Engineer: How does a small helical binder cover a surface where greasy methionine, leucine and cysteine side chains lie among lysines, arginines and acids? It has to bury the nonpolar parts without stranding the charges. The target is a pentatricopeptide repeat-containing protein from Acereae.

Target sequence: MGPSYACMITCLAKLDDIEGAEKIFEEWESQCSTVCDNRVLICLLIAYCKEGLFEKAESAVNKALEGGKPYASLWNVLAMGYKRDNQMAKAAEMLKRALSVGKQEWSPNSVTLDACLDYLEGQGDVGGTEDTIRLLKKFGPLTRDIYHRWLATGASVS

Starting minibinder: VDIDMSEEEIFRQELFALVEILKRYLQKSYANIYDFDDDDADDDDPELQDLMKQLKILIEFLRKSQ

The predicted pose of the binder on its target:
Amino acid sequence: MGPSYACMITCLAKLDDIEGAEKIFEEWESQCSTVCDNRVLICLLIAYCKEGLFEKAESAVNKALEGGKPYASLWNVLAMGYKRDNQMAKAAEMLKRALSVGKQEWSPNSVTLDACLDYLEGQGDVGGTEDTIRLLKKFGPLTRDIYHRWLATGASVS
Amino acid sequence: VDIDMSEEEIFRQELFALVEILKRYLQKSYANIYDFDDDDADDDDPELQDLMKQLKILIEFLRKSQ
Repeated sequence: MGPSYACMITCLAKLDDIEGAEKIFEEWESQCSTVCDNRVLICLLIAYCKEGLFEKAESAVNKALEGGKPYASLWNVLAMGYKRDNQMAKAAEMLKRALSVGKQEWSPNSVTLDACLDYLEGQGDVGGTEDTIRLLKKFGPLTRDIYHRWLATGASVS
Repeated sequence: VDIDMSEEEIFRQELFALVEILKRYLQKSYANIYDFDDDDADDDDPELQDLMKQLKILIEFLRKSQ
């Protein structure tokens, strides 16, 4: 059921039929009584982001989260979408939300993470950089690149 | 009576069959869930475009039938 709806949404979005994709999502949602496969919603979010419909994308994420448990993957998709549209302040904020609710088995998109850290560092946002790296520590050992950024943040204090 | 119920089931079976074809045609690895960059290649594939248009027509037909 879910994979078929995801395919239909993807196809309609590729035909630039966002309204059609929305109707398919509403039909799928009406058939879900409890926990639904987030892949269908992710396909709709990607379609929204590609069309620049970020207000709809954020509204859909907030609605899903208010009705259930927070899912890091939803915030991560928004971060990727904003990064693709070069809205880096929004991308960094969405990424922090994803990292805040993420579990140890989940990980952020590495390209988006690097871009967000570069943005925060370039803006001189030491606090935002520190917060993001601190959140990353809970997912396991830091990569060599992230560790060096962490040291640079702490070295400025000493 | 039996005609309208059987007719809807036939069209839903056709929709499902077309979706299975499109899933294979659009098959991505599990890493594809976050693929923002595939649209340009798909625009150059007229067979895929025709299949997607057929899917849209069938979806709309089933909506009008209900």

Analyst: The binder's two helices lie against target C7, M8, C11, L12 and L15. The acidic loop between them reaches target K14 and K50, and sets binder F36 among target I46, C49 and M80. Every structure and outcome here is a computer prediction, and none is measured.

Engineer: Take the starting sequence as the working design. Is binding enhanced by L15→Y in the binder's first helix?

Analyst: No, predicted binding is diminished. Tyrosine rests on target M8 as leucine does, but binder V19 loses touch with target C7 and M8. The larger ring may push the neighboring turn of helix away.

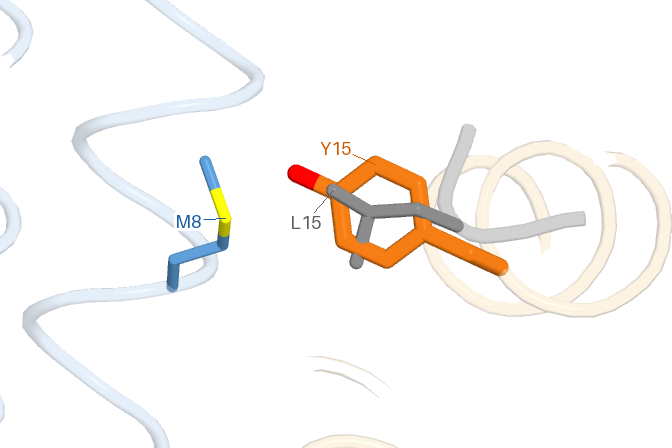
Binder L15→Y beside target M8, with the old side chain gray, the new one orange and target residues blue. Here and below, any dashes link polar atoms that lie close in one sampled model; the text counts only contacts that most of the models share.

Engineer: I only have budget for variants that improve binding. Does V19→F with K56→W qualify?

Analyst: It doesn't; predicted binding falls sharply, and the binder finds no reliable placement. V19 normally sits against target S4, C7 and M8, while K56 lies along target L12 and L15 and pairs with D17. Crowding and the lost charge pair are both plausible causes.

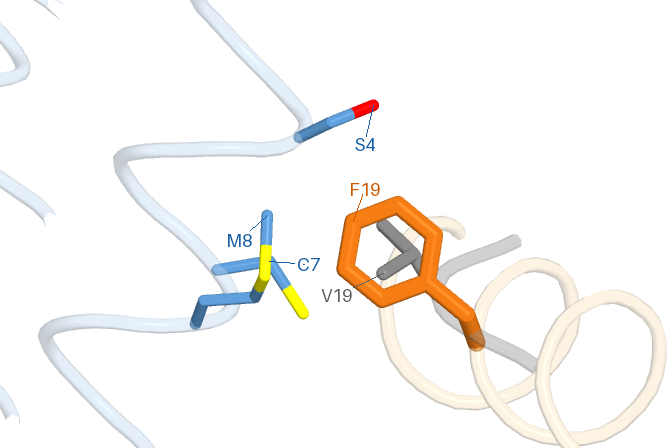
Binder V19→F with target S4, C7 and M8.

Engineer: Is R63→F, late in the second helix, harmful or helpful?

Analyst: Neither, according to the prediction. Arginine lies against target K23, whereas phenylalanine settles on target I24 and E27. The ring finds a nonpolar partner, but that exchange alone brings no clear benefit.

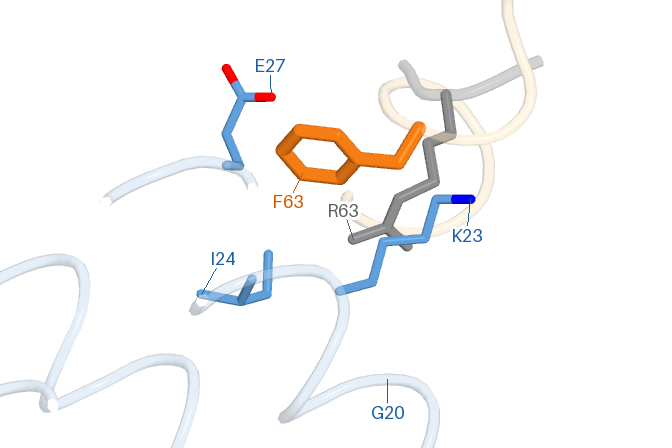
Binder R63→F near target K23, I24 and E27.

Engineer: Do L22→M and Y34→L together enhance binding?

Analyst: No, it is predicted to be greatly diminished, with no dependable arrangement of the complex. In the working design, L22 in the first helix covers target C11, and Y34 in the loop covers target V77 and M80. Both replacements stay hydrophobic, so shape may matter, though neither can be singled out.

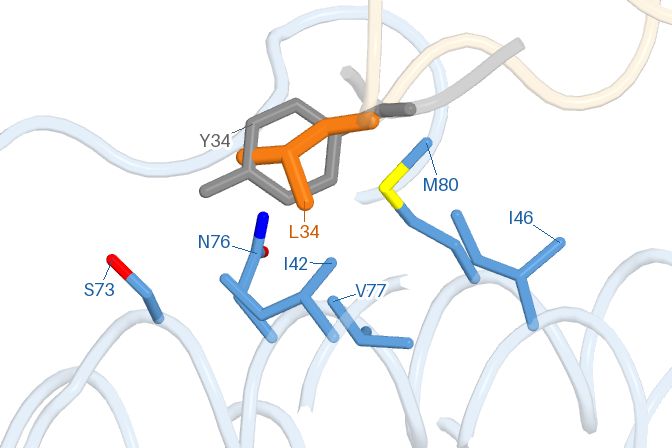
Binder Y34→L near target I46, V77 and M80.

Engineer: Does L55→Y with E60→Y, both in the second helix, earn a place in the budget?

Analyst: It doesn't; expected binding drops steeply, and how the chains meet becomes uncertain. Removing E60 should ease repulsion from target D17, but L55 sits on target M8 and C11, where a tyrosine may not fit. That remains an inference from a paired change.

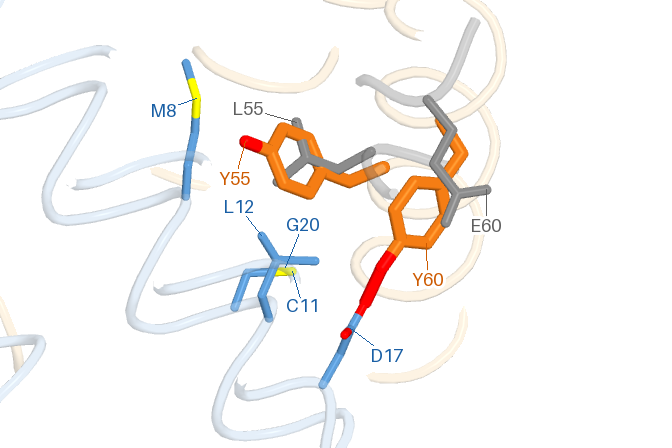
Binder L55→Y and E60→Y with target M8, C11 and D17.

Engineer: Is the combination of I33→M and K56→H harmful or helpful?

Analyst: Harmful, in the prediction. Methionine keeps the loop's contact with target R39 and adds I42. Histidine still lies on target L12 and L15, but its link to D17 changes from a salt bridge to a hydrogen bond. A mostly neutral ring probably suits that acid less well than lysine, although the methionine could also be responsible.

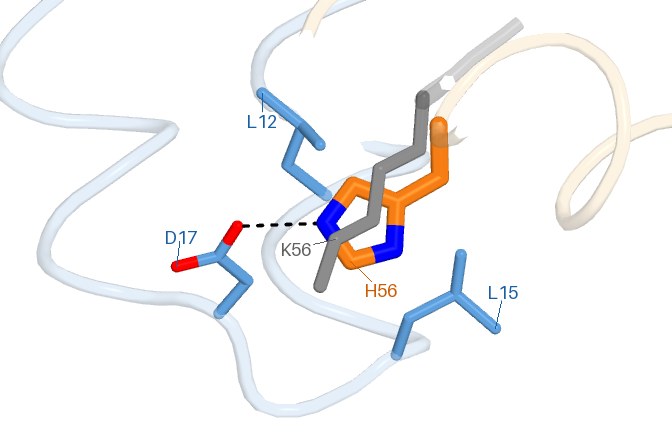
Binder K56→H with target L12, L15 and D17.

Engineer: Is binding enhanced by D43→E in the loop?

Analyst: No, it is essentially unaltered in the model. Neither acid holds a lasting contact with the target, and the charge is the same. Binder Y30 picks up target P3 and A6, to no evident advantage.

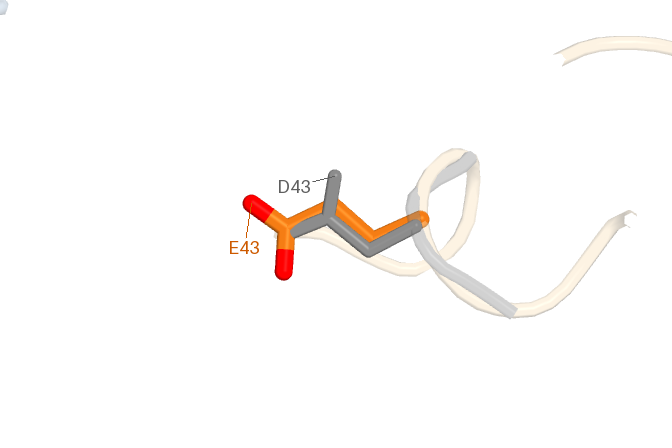
Binder D43→E, with no target residue close enough to draw.

Engineer: Would another loop mutation, D38→L, qualify for funding?

Analyst: It wouldn't; predicted binding is flat. Leucine reaches target R84, where aspartate has no regular partner. Meanwhile binder D39 and D42 give up their salt bridges to target K14, and binder D43 takes over. The loop seems to trade contacts without gaining overall.

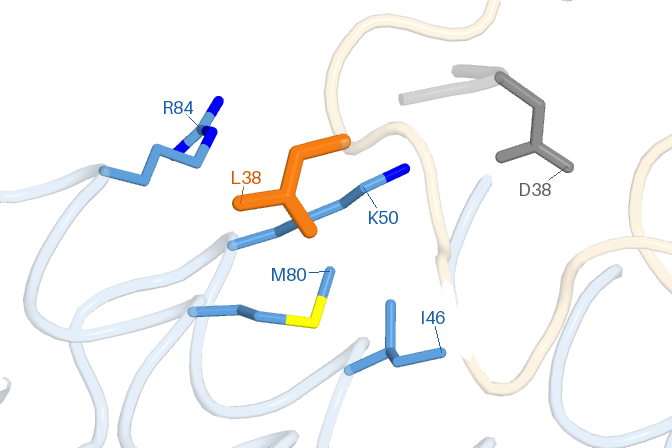
Binder D38→L near target K50, M80 and R84, with the old binder overlaid on the new pose.

Engineer: Does L26→R with L55→A harm or help?

Analyst: It does severe harm to predicted binding, and no convincing complex emerges. L26, in the first helix, only grazes target C11 and K14, but arginine would put a positive charge near that lysine. Alanine would strip most of L55's cover from target M8 and C11. Either could explain the loss.

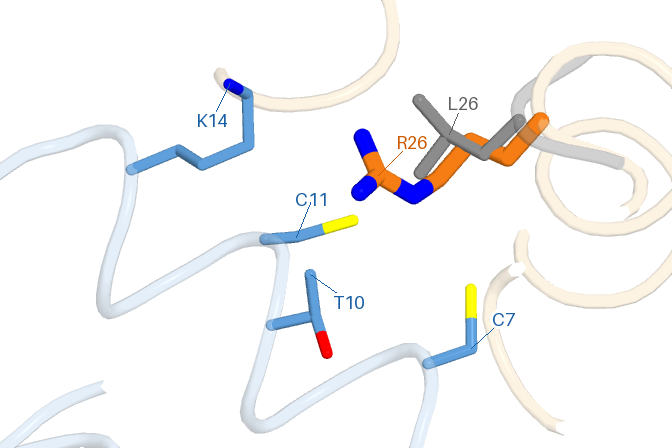
Binder L26→R near target T10, C11 and K14.

Engineer: Does D38→A enhance binding?

Analyst: No, the computed binding is much the same. Like aspartate, alanine stays clear of the target. Binder D40 gains salt bridges to target K50 and R84, while binder D42 loses its own to target K14. Again the loop's acids appear to cover for one another.

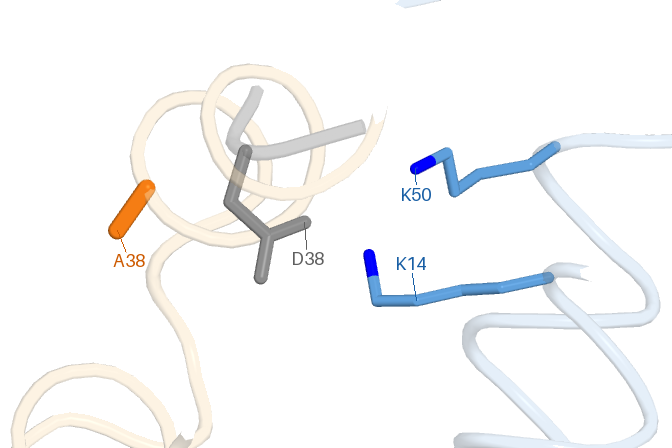
Binder D38→A near target K14 and K50.

Engineer: Is D35→E worth paying for?

Analyst: It isn't; expected binding stays level. This loop acid goes from brushing target K50 to brushing I46. Next door, binder Y34 moves from target V77 and M80 to A6 and R39, suggesting that it has more than one acceptable resting place.

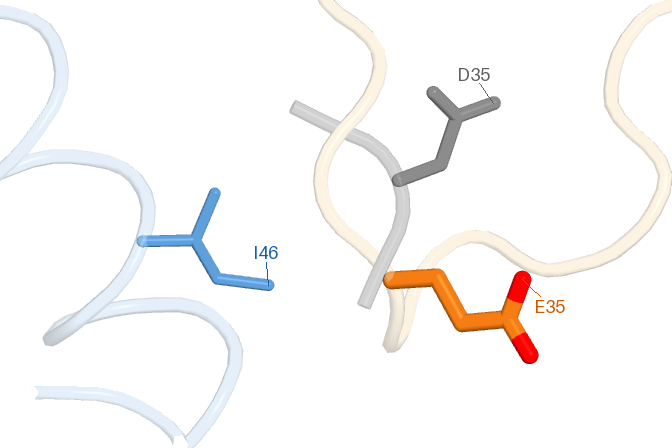
Binder D35→E beside target I46.

Engineer: Is V19→M harmful or helpful?

Analyst: Harmful, as modelled. Methionine retains valine's contacts with target S4, C7 and M8 and extends to P3, but binder K23 loses its contact with that proline. The longer chain may displace a neighbor from a space that valine already fills adequately.

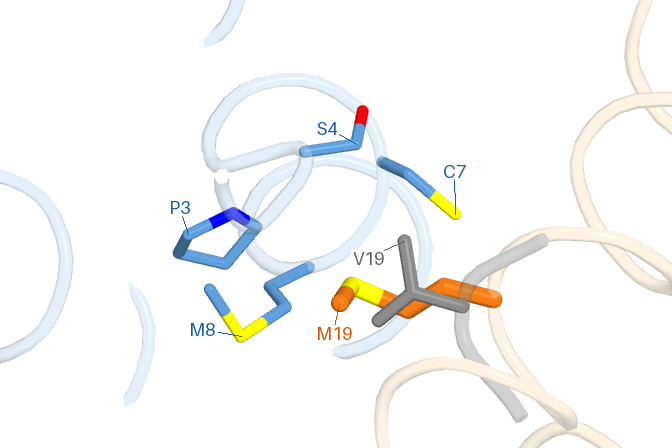
Binder V19→M with target P3, S4, C7 and M8.

Engineer: Is binding enhanced by R12→K in the first helix?

Analyst: No, the prediction is essentially unchanged. The positive charge is preserved, and neither side chain engages the target consistently here. Binder Y30 and K56 make small adjustments elsewhere.

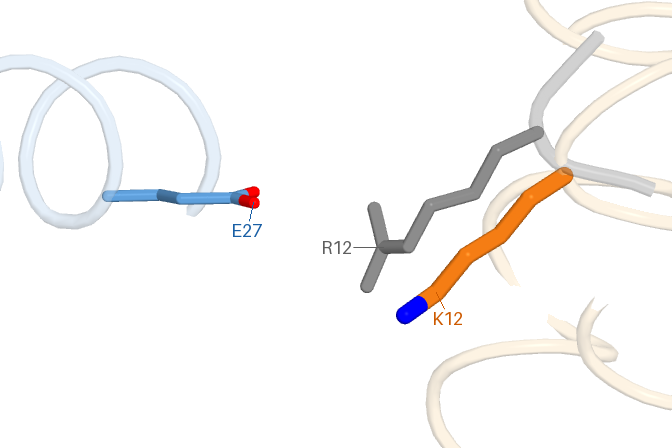
Binder R12→K near target E27.

Engineer: Does V19→W make the budget?

Analyst: It doesn't; predicted binding plunges, and the binder has no trustworthy position. This mutation comes alone, so the loss belongs to position 19. Together with the methionine design and the pair containing phenylalanine, it suggests little spare room against target S4, C7 and M8.

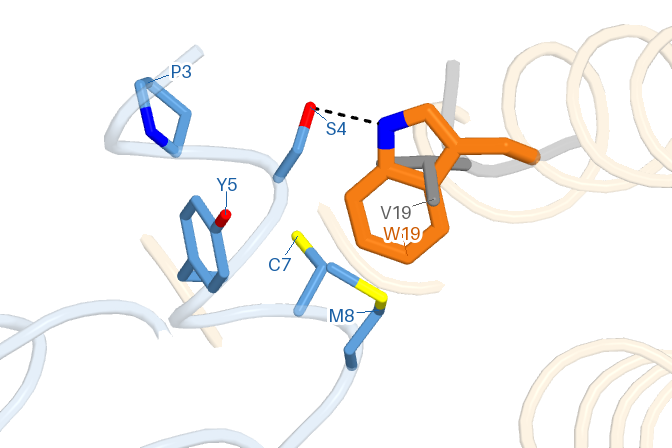
Binder V19→W with target S4, C7 and M8.

Engineer: Is Y34→F harmful or helpful?

Analyst: Neither, by the model's estimate. Phenylalanine covers target V77 and M80 just as tyrosine does, so the hydroxyl appears dispensable.

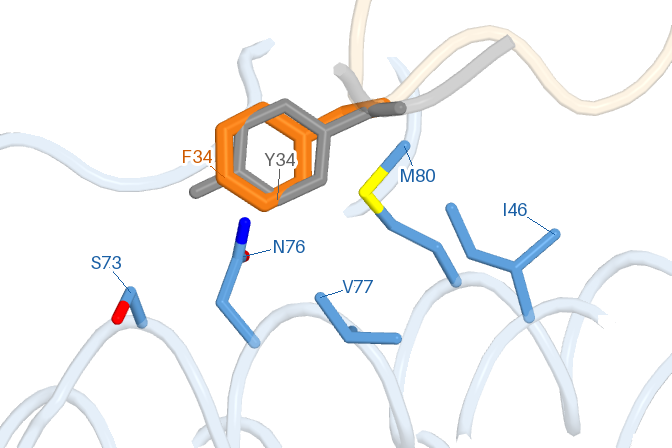
Binder Y34→F with target V77 and M80.

Engineer: Does L26→V strengthen binding?

Analyst: No, predicted strength hardly moves. Valine nestles against target C7 and T10, in place of leucine's glancing contact with C11 and K14. Binder D42 loses its salt bridge to target K14, which may offset the closer fit.

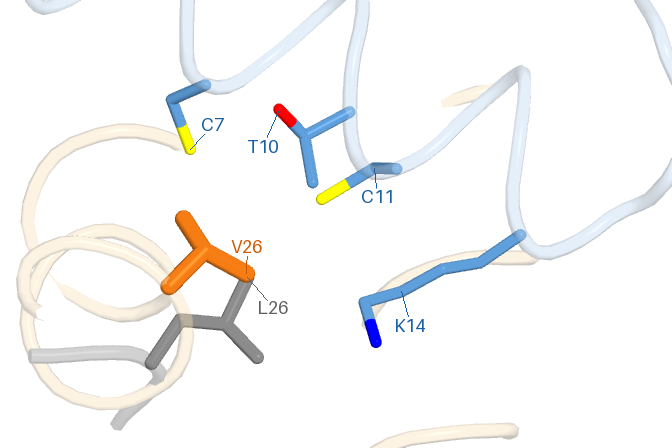
Binder L26→V with target C7, T10, C11 and K14.

Engineer: Can I justify spending on Y34→N?

Analyst: You can't; computed binding is flat. Asparagine gives up the ring's packing and only skims target N76, M80 and N109. Since even this is tolerated, position 34 seems to contribute little. That casts suspicion on L22→M in the earlier pair, though leucine at 34 could have its own drawback.

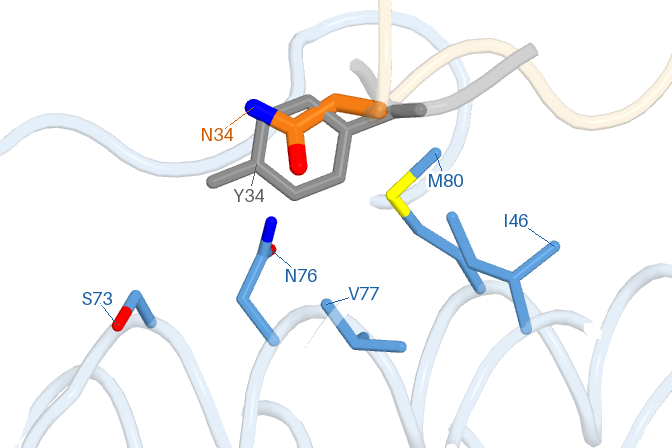
Binder Y34→N near target N76, V77 and M80.

Engineer: Is D39→H combined with R63→F harmful or helpful?

Analyst: Helpful, the prediction says, and this becomes the working design. Aspartate forms salt bridges with target K14 and K50. Histidine instead lies against target T10 and I46, with a backbone hydrogen bond to K50. F63 again meets target I24 and E27. Elsewhere, binder F16 settles on target S4 and M8, and binder Y30 hydrogen-bonds to target K14.

A ring may suit the surface at T10 and I46 better than a carboxylate does. R63→F alone is neutral, which points toward the histidine, but the gain could require both.

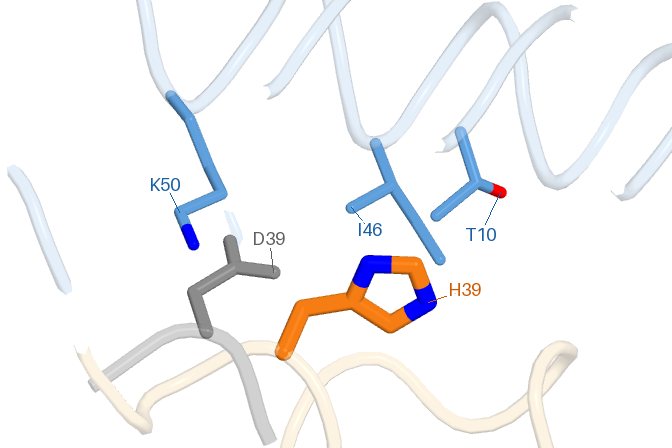
Binder D39→H with target T10, I46 and K50, with the old binder overlaid on the new pose.

Engineer: On that background, is binding enhanced by the binder mutation L15→I?

Analyst: Yes, predicted binding is enhanced, and the working design takes this mutation too. Isoleucine touches target M8 just as leucine does, so the local contacts don't explain the gain. Binder R12 now forms a salt bridge with target E27, and F63 shifts from that glutamate toward target K23. The different branching may subtly reseat the helix, without the bulk that tyrosine brings.

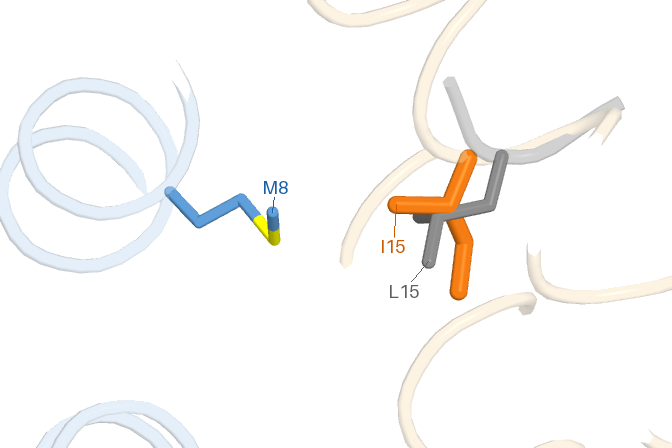
Binder L15→I beside target M8.

Engineer: Which design comes out best overall?

Analyst: The one carrying L15→I, D39→H and R63→F. It is predicted to bind better than the starting design, and its interface is modelled with confidence.

Final sequence: VDIDMSEEEIFRQEIFALVEILKRYLQKSYANIYDFDDHDADDDDPELQDLMKQLKILIEFLFKSQ

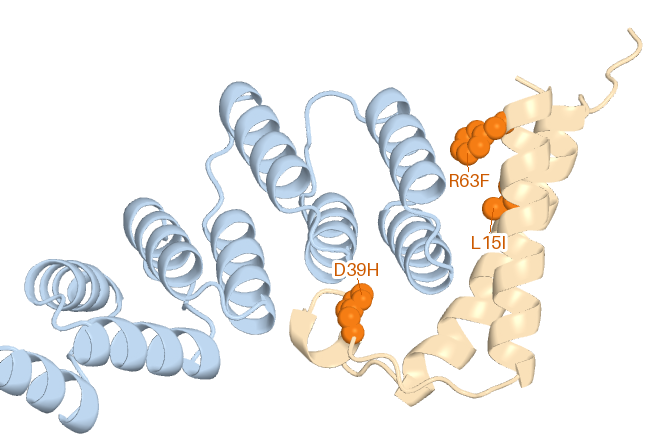
The final complex, with the target pale blue, the binder pale orange and the mutated side chains as orange spheres.

Engineer: So what does this target want from a binder?

Analyst: The predictions favor a close, nonpolar fit over target C7, M8, C11, L12 and L15, supplied by binder I15, F16, V19, L22, M52, L55 and I59. Position 19 does best with compact valine, and position 15 with isoleucine. Keeping leucine at 22 and 55 is prudent, although the evidence comes only from paired mutations. Binder F36 fills a second patch around target I46, C49, V77 and M80, but its role is inferred from contacts alone.

Around that core, the favored design pairs binder K56 with target D17, binder R12 with target E27, and binder D40 with target R84. It also carries histidine at 39 together with phenylalanine at 63. Binder positions 34, 35, 38 and 43 tolerate the single changes tried and offer little predicted gain. What to avoid is extra bulk at binder positions 15 and 19, and probably any loss of the positive charge facing target D17.